User: The target is a tail assembly chaperone from an unclassified Caudoviricetes virus, possibly just one domain: MLKETITYTDFDGNPRTEDLYFHLSPAEMTQLQFSVPGGLKNSLEDAIKRQDGPAMMDFFVKIVKMSYGIKSADGRKFEKSEAIYNDFAQTNAYVEFFMRLVTEQDFAKKFTDRVLPDMNKYVKPDSANSSAAVASMSTT
The starting binder is a 74-residue minibinder: MDFEEELEIEFEEVREEFEDRDELRELFEDLLRFLKKSKKGGPGGPAVVAIVNFVLDFLRILFKEEEGEEEERE

A model of the two together, with the target as the first chain:
């Protein structure tokens, strides 16, 4: 999860400081991969091969949108909805956040490191303890 | 070191990490070509670098998933 404190000037010219939260769960990552016709991986590979900057930008914006939410005070829930995102996206907090992502490489790296899920637990044959899995663990 | 140099270093690290994956190597070359082509004569370089870095990191996640599955076929 990324927590980012953003200071910005609102549309009345008043300074504001807000905490922004971003998280993409393993479940959401899995659903995203199936939501794209032909598969997310193939779609992204095709955009790269075509040198399609707009398609790559659209993918980036999609991940930002899908990751934004409100963390409950007790930490039990991470609330996401179209309404929650649209409320954020119409503010200068969004503008400041987005412009930092696309102008500051270190900040872009922090976003990916903190927001994208660790899928390793769910792609390992954890529940299907097979001979191939054992052989995999014994070789280095 | 500027952001371009940092990205080139990261491309080399990823290239070494997935050296035995021909399709990844081709994708990285295509992505590097996109970066070089899009940076011609413009101040848009940081935005292109950020998008390329994001795409690179996302591909690493996707191909690590396949790597775990692929080892079982040996």
């Amino acid at each position: 999860m990324l927590k980012e404190t953003i200071t910005y000037t609102d549309f009345d010219g008043n300074p504001r400081t807000e905490d922004l939260y971003f998280h993409l769960s393993p479940a959401e990552m899995t659903q995203l991969q199936f939501s794209v016709p032909g598969g997310l991986k193939n779609s992204l590979e095709d955009a790269i091969k075509r040198q399609d900057g707009p398609a790559m930008m659209d993918f980036f914006v999609k991940i930002v949108k899908m990751s934004y939410g409100i963390k409950s005070a007790d930490g039990r829930k991470f609330e996401k909805s179209e309404a929650i995102y649209n409320d954020f996206a119409q503010t200068n907090a969004y503008v400041e956040f987005f412009m930092r992502l696309v102008t500051e490489q270190d900040f872009a790296k922090k976003f990916t490191d903190r927001v994208l899920p660790d899928m390793n637990k769910y792609v390992k044959p954890d529940s299907a303890n097979s001979s191939a899995a054992v052989a995999s663990m014994s070789t280095t | 070191m500027d952001f371009e140099e940092e990205l080139e270093i990261e491309f080399e690290e990823v290239r070494e990490e997935f050296e035995d994956r021909d399709e990844l190597r081709e994708l990285f070359e295509d992505l590097l070509r996109f970066l070089k082509k899009s940076k011609k004569g413009g101040p848009g370089g940081p935005a292109v670098v950020a998008i390329v870095n994001f795409v690179l990191d996302f591909l690493r996640i996707l191909f690590k998933e396949e790597e775990g599955e692929e080892e079982e076929r040996e």
Where do they meet?

Advisor: The binder's helix 3 lies along a hydrophobic target surface that includes L44, I48, M56, F59, F60 and L116, flanked by K41 and K109. Helix 2 sits by target I48 and Q51, and helix 1 reaches target Q105. All structures and binding outcomes here are predictions, with no affinity measurements behind them. Each trial is compared with the reference, the best design so far.

User: What does the replacement F34N do in the binder's helix 2?

Advisor: It is expected to hurt. F34 rests against target Q51, G53 and M56, with a backbone hydrogen bond to Q51. With asparagine, the binder cannot be placed reliably, perhaps because a small polar group cannot cover that patch. The reference stands.

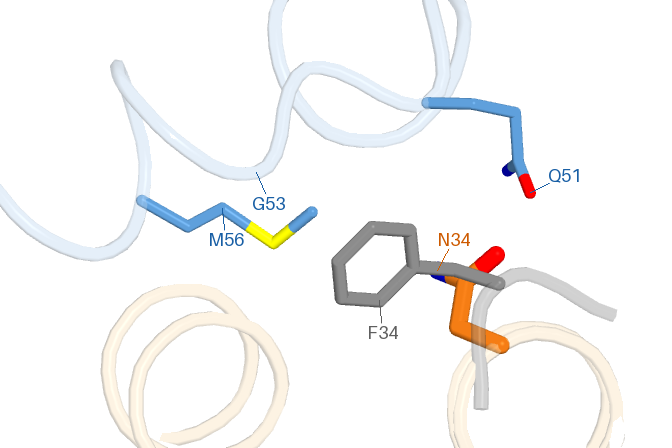
F34N, overlaid on the earlier pose near target Q51, G53 and M56, with the old side chain gray, the new orange and target residues blue. Only one of the repeated predictions is pictured each time, with dashes for its possible hydrogen bonds; the discussion ignores those that don't recur across predictions.

User: What about F3L in helix 1 with F54L in helix 3?

Advisor: This pair is predicted to bind better and becomes the reference. L3 keeps its contact with target Q105 and adds a backbone hydrogen bond. L54 stays against target F59, F60, I63 and T112, exchanging F111 for L116, while binder N53 gains a hydrogen bond to target T112. Leucine may fit this pocket more easily, but neither replacement can be credited alone.

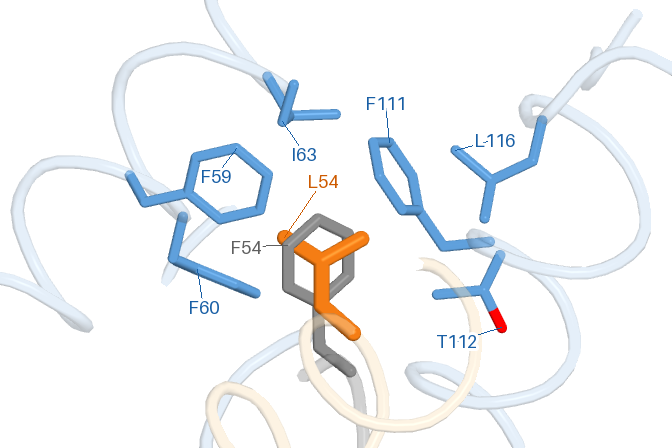
F54L among target F59, F60, I63, F111, T112 and L116.

User: And E72D, near the end of helix 3?

Advisor: No real change is predicted, so E72 stays. Glutamate has no steady target contact, and aspartate only grazes target K124 and S127.

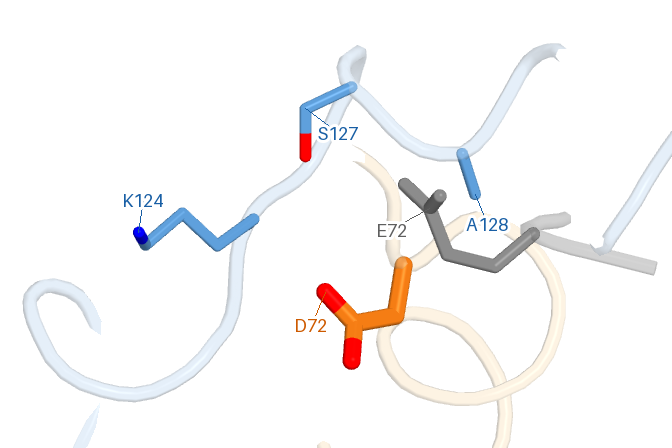
E72D near target K124, S127 and A128, with the old binder overlaid on the new pose.

User: Suppose E10V in helix 1 is combined with F34N?

Advisor: The variant is predicted to bind far worse and is dropped. It removes both E10's salt bridge to target K109 and the ring at 34, and no dependable pose emerges. F34N alone hurt an earlier reference, but E10V's share is unresolved.

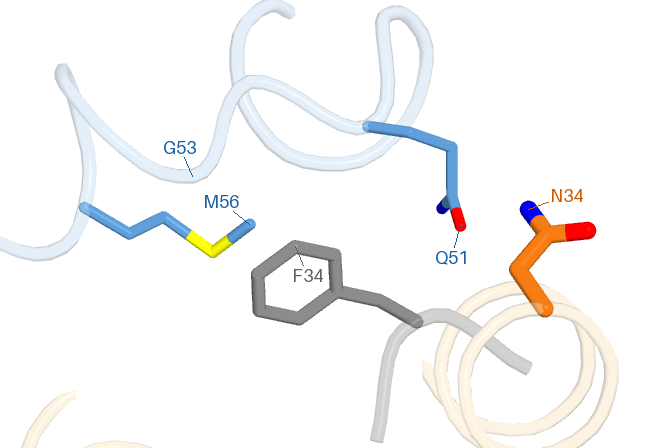
F34N, overlaid on the earlier pose beside target Q51, G53 and M56.

User: How does L62I fare in helix 3?

Advisor: It is expected to help and is carried forward. Isoleucine keeps leucine's contacts with target Q33 and K41 but leaves L40. Nearby, binder V55 and F58 both gain target L44 while losing other contacts, so the different branching may let the hydrophobic face settle better.

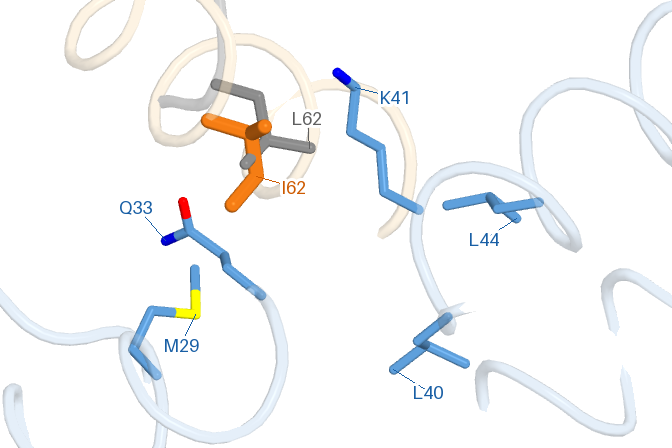
L62I beside target M29, Q33, L40, K41 and L44.

User: What happens with I51V, also in helix 3?

Advisor: Predicted binding is about the same. Valine, one carbon smaller, still reaches target M56, M57 and F60. The reference keeps isoleucine.

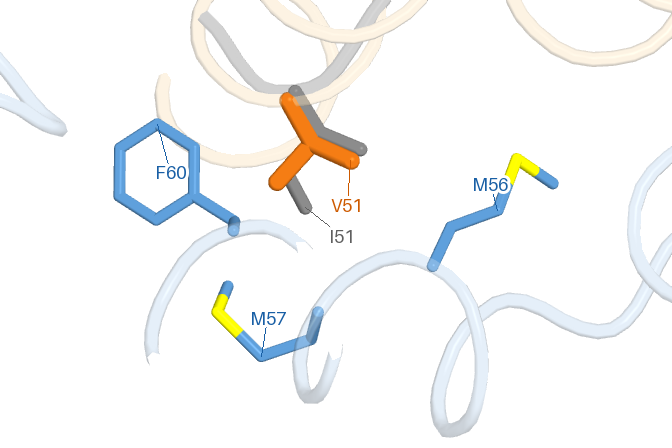
I51V against target M56, M57 and F60.

User: And D30A in helix 2?

Advisor: This is expected to hurt badly, and D30 stays. The backbone hydrogen bond to target Q51 survives with alanine. Binder E6 comes near the similarly charged target D106, but the contacts do not really explain so large a loss.

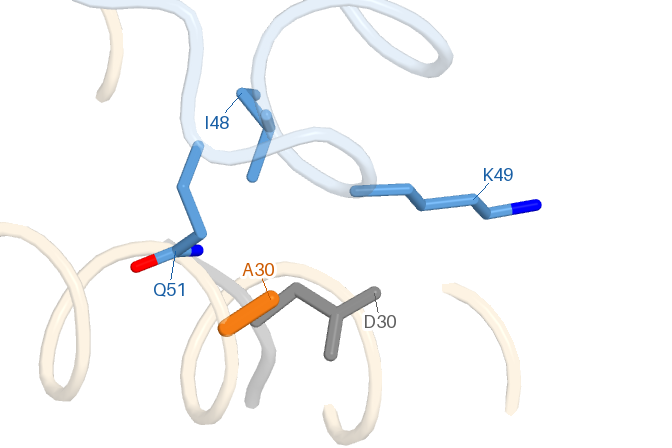
D30A near target I48, K49 and Q51.

User: What about L3Q together with L59F in helix 3?

Advisor: Far worse binding is predicted, so neither is kept. Q3 retains target Q105 but loses leucine's contact with K109. The ring at binder position 59 extends beyond target L44 to E45 and I48. Lost hydrophobic contact or crowding could be responsible; the pair cannot distinguish them.

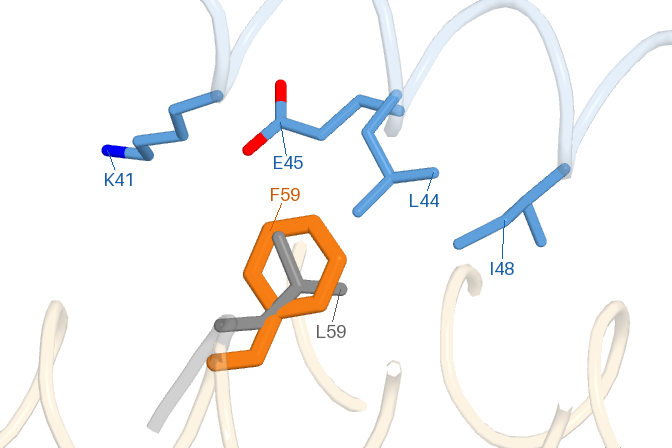
L59F beside target K41, L44, E45 and I48.

User: What does E65V do, late in helix 3?

Advisor: The design is predicted to bind better and becomes the reference. Glutamate hydrogen-bonds to target Q33 and touches M119 and V123. Valine gives up the bond but nestles against the same residues, suggesting that this largely nonpolar patch prefers hydrocarbon to charge.

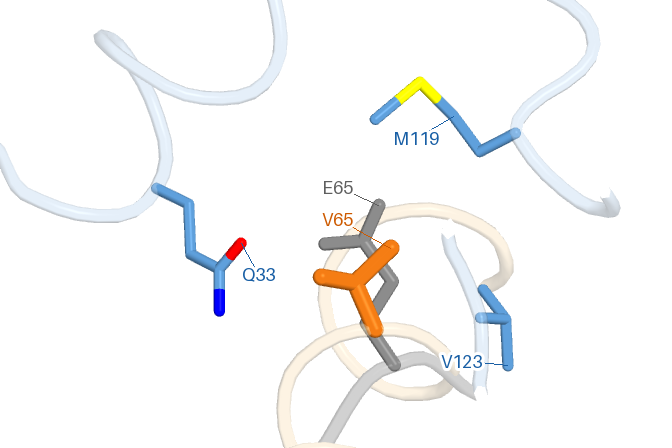
E65V among target Q33, M119 and V123.

User: How does I51V behave on this reference?

Advisor: It again makes little predicted difference and is not adopted. Either side chain meets target M56, M57 and F60.

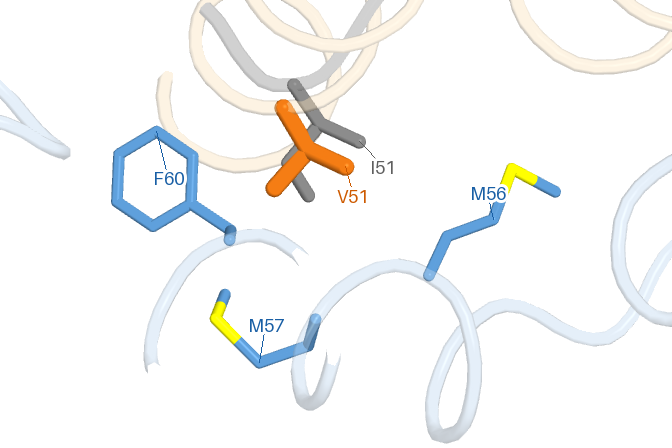
I51V beside target M56, M57 and F60.

User: And E23R in helix 2?

Advisor: It is expected to hurt greatly, leaving the reference unchanged. E23 has no steady contact, whereas arginine brings positive charge near target K41, where repulsion is plausible. Binder E10 and D57 gain salt bridges to target K109, but L3 loses its contact there and its hydrogen bond to target Q105.

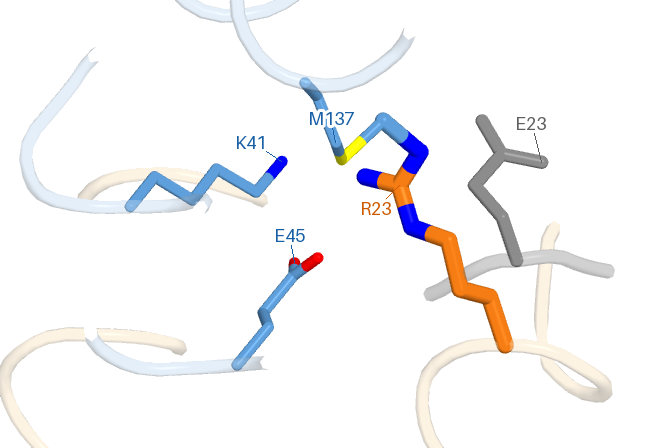
E23R near target K41, E45 and M137.

User: What about P46Q, early in helix 3?

Advisor: The prediction is essentially unchanged, so proline stays. Both residues lean against target T103, a contact that apparently does not require proline's ring.

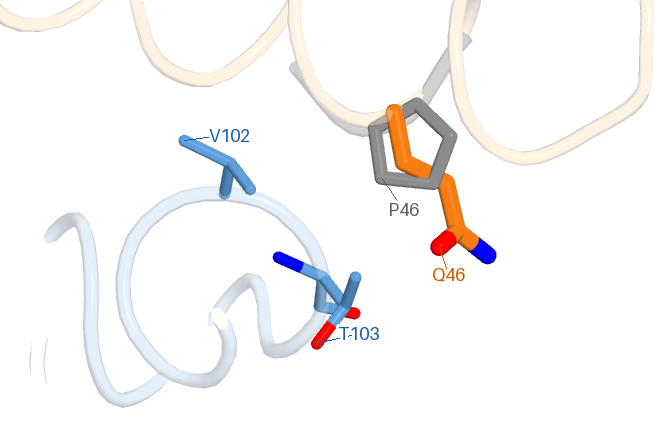
P46Q beside target V102 and T103.

User: How does I61R fare in helix 3?

Advisor: It is predicted to bind worse and is set aside. Isoleucine touches target M29, L116 and M119. Arginine hydrogen-bonds to the backbone of target L116 and P117 but loses M119, and binder V65 loses target V123. The new bonds apparently do not repay placing charge in a hydrophobic patch.

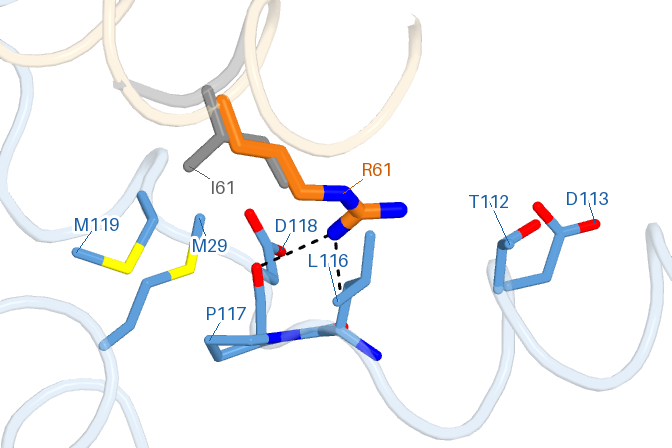
I61R near target M29, L116, P117 and M119.

User: And D30A combined with I61R?

Advisor: Together they are expected to hurt, and neither is kept. A30 preserves aspartate's contacts with target I48 and Q51. R61 makes the same backbone bonds but loses target M29 and M119. The predicted loss resembles that of I61R alone, so D30A's earlier large penalty may depend on context.

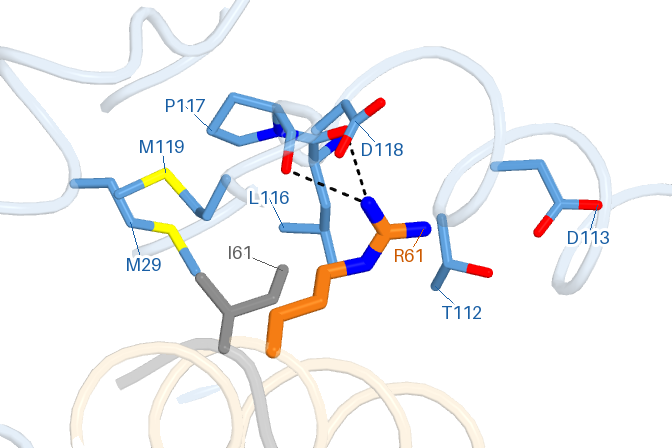
I61R beside target M29, L116, P117 and M119.

User: What about P46Q with N53Y, both in helix 3?

Advisor: Worse binding is predicted, and the reference holds. Q46 still touches target T103. Tyrosine lies against target K109 and T112 but loses N53's hydrogen bond to T112. Since P46Q alone is neutral, N53Y is the likelier cause, through its bulk or the missing bond.

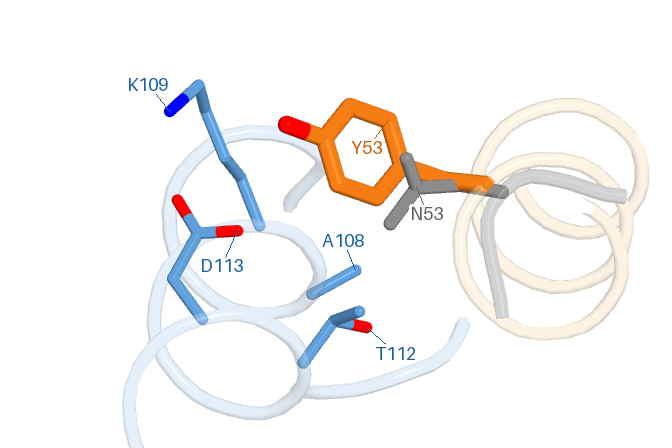
N53Y near target A108, K109, T112 and D113.

User: And D2T, in the binder's opening loop, with I61R?

Advisor: This combination is expected to hurt and is not retained. Either residue at position 2 only brushes target Q105. R61 again trades target M119 for backbone hydrogen bonds, which probably accounts for the result.

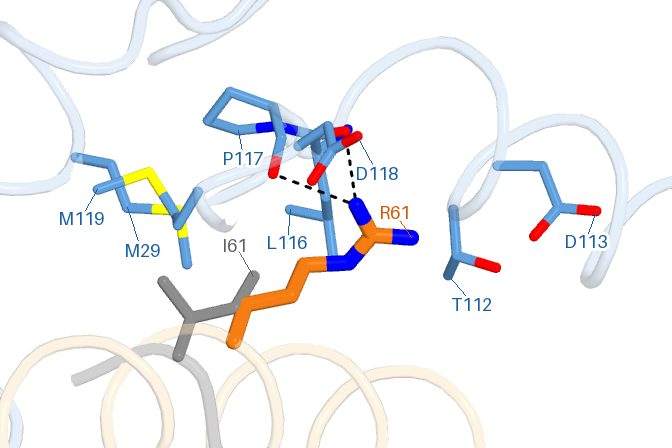
I61R among target M29, L116, P117 and M119.

User: What does R33N do in helix 2?

Advisor: Predicted binding stays about level, so R33 remains. Arginine just skims target Q51, while asparagine hydrogen-bonds to it, without evident benefit.

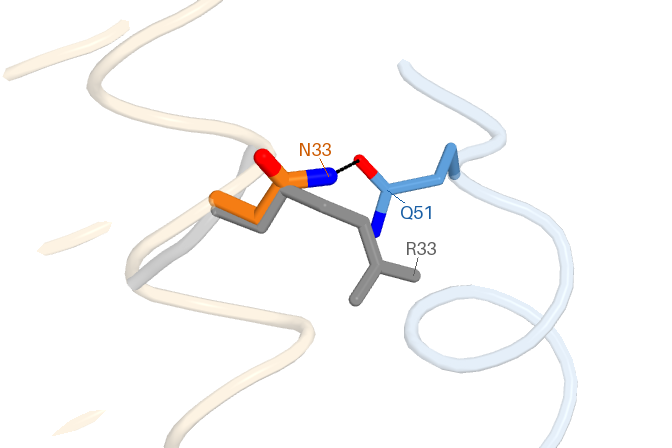
R33N beside target Q51.

User: Which design is best overall?

Advisor: The one carrying F3L, F54L, L62I and E65V, which has a confidently modelled interface and is predicted to bind far better than the start: MDLEEELEIEFEEVREEFEDRDELRELFEDLLRFLKKSKKGGPGGPAVVAIVNLVLDFLRIIFKVEEGEEEERE

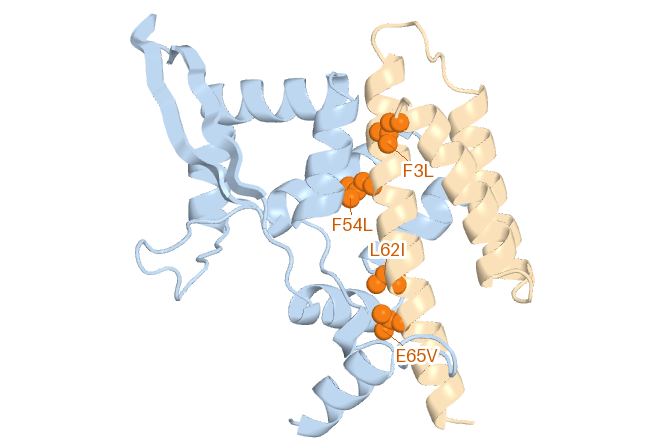
The final complex, with the target pale blue, the binder pale orange and side chains differing from the start as orange spheres.

User: What does this target want from a binder?

Advisor: The predictions favor a continuous hydrophobic face on helix 3. Binder L54, V55 and F58 cover the surface around target F59, and position 51 accepts isoleucine or valine against target M56, M57 and F60. Branched nonpolar residues suit binder positions 61, 62 and 65, facing target M29, Q33 and M119. Elsewhere, the favored design keeps aromatic F34 by target M56, L3 by target Q105, and the small polar N53 bonded to target T112. Acidic E6 and E66 pair with target K109 and K41. Binder positions 33, 46 and 72 tolerate the replacements tried.

The predictions disfavor asparagine at binder position 34, arginine at 23 or 61, probably tyrosine at 53, and L3Q with L59F. D30 is safer kept, although the reason is unclear. An added hydrogen bond is not enough to improve predicted binding, especially when it costs hydrophobic contact.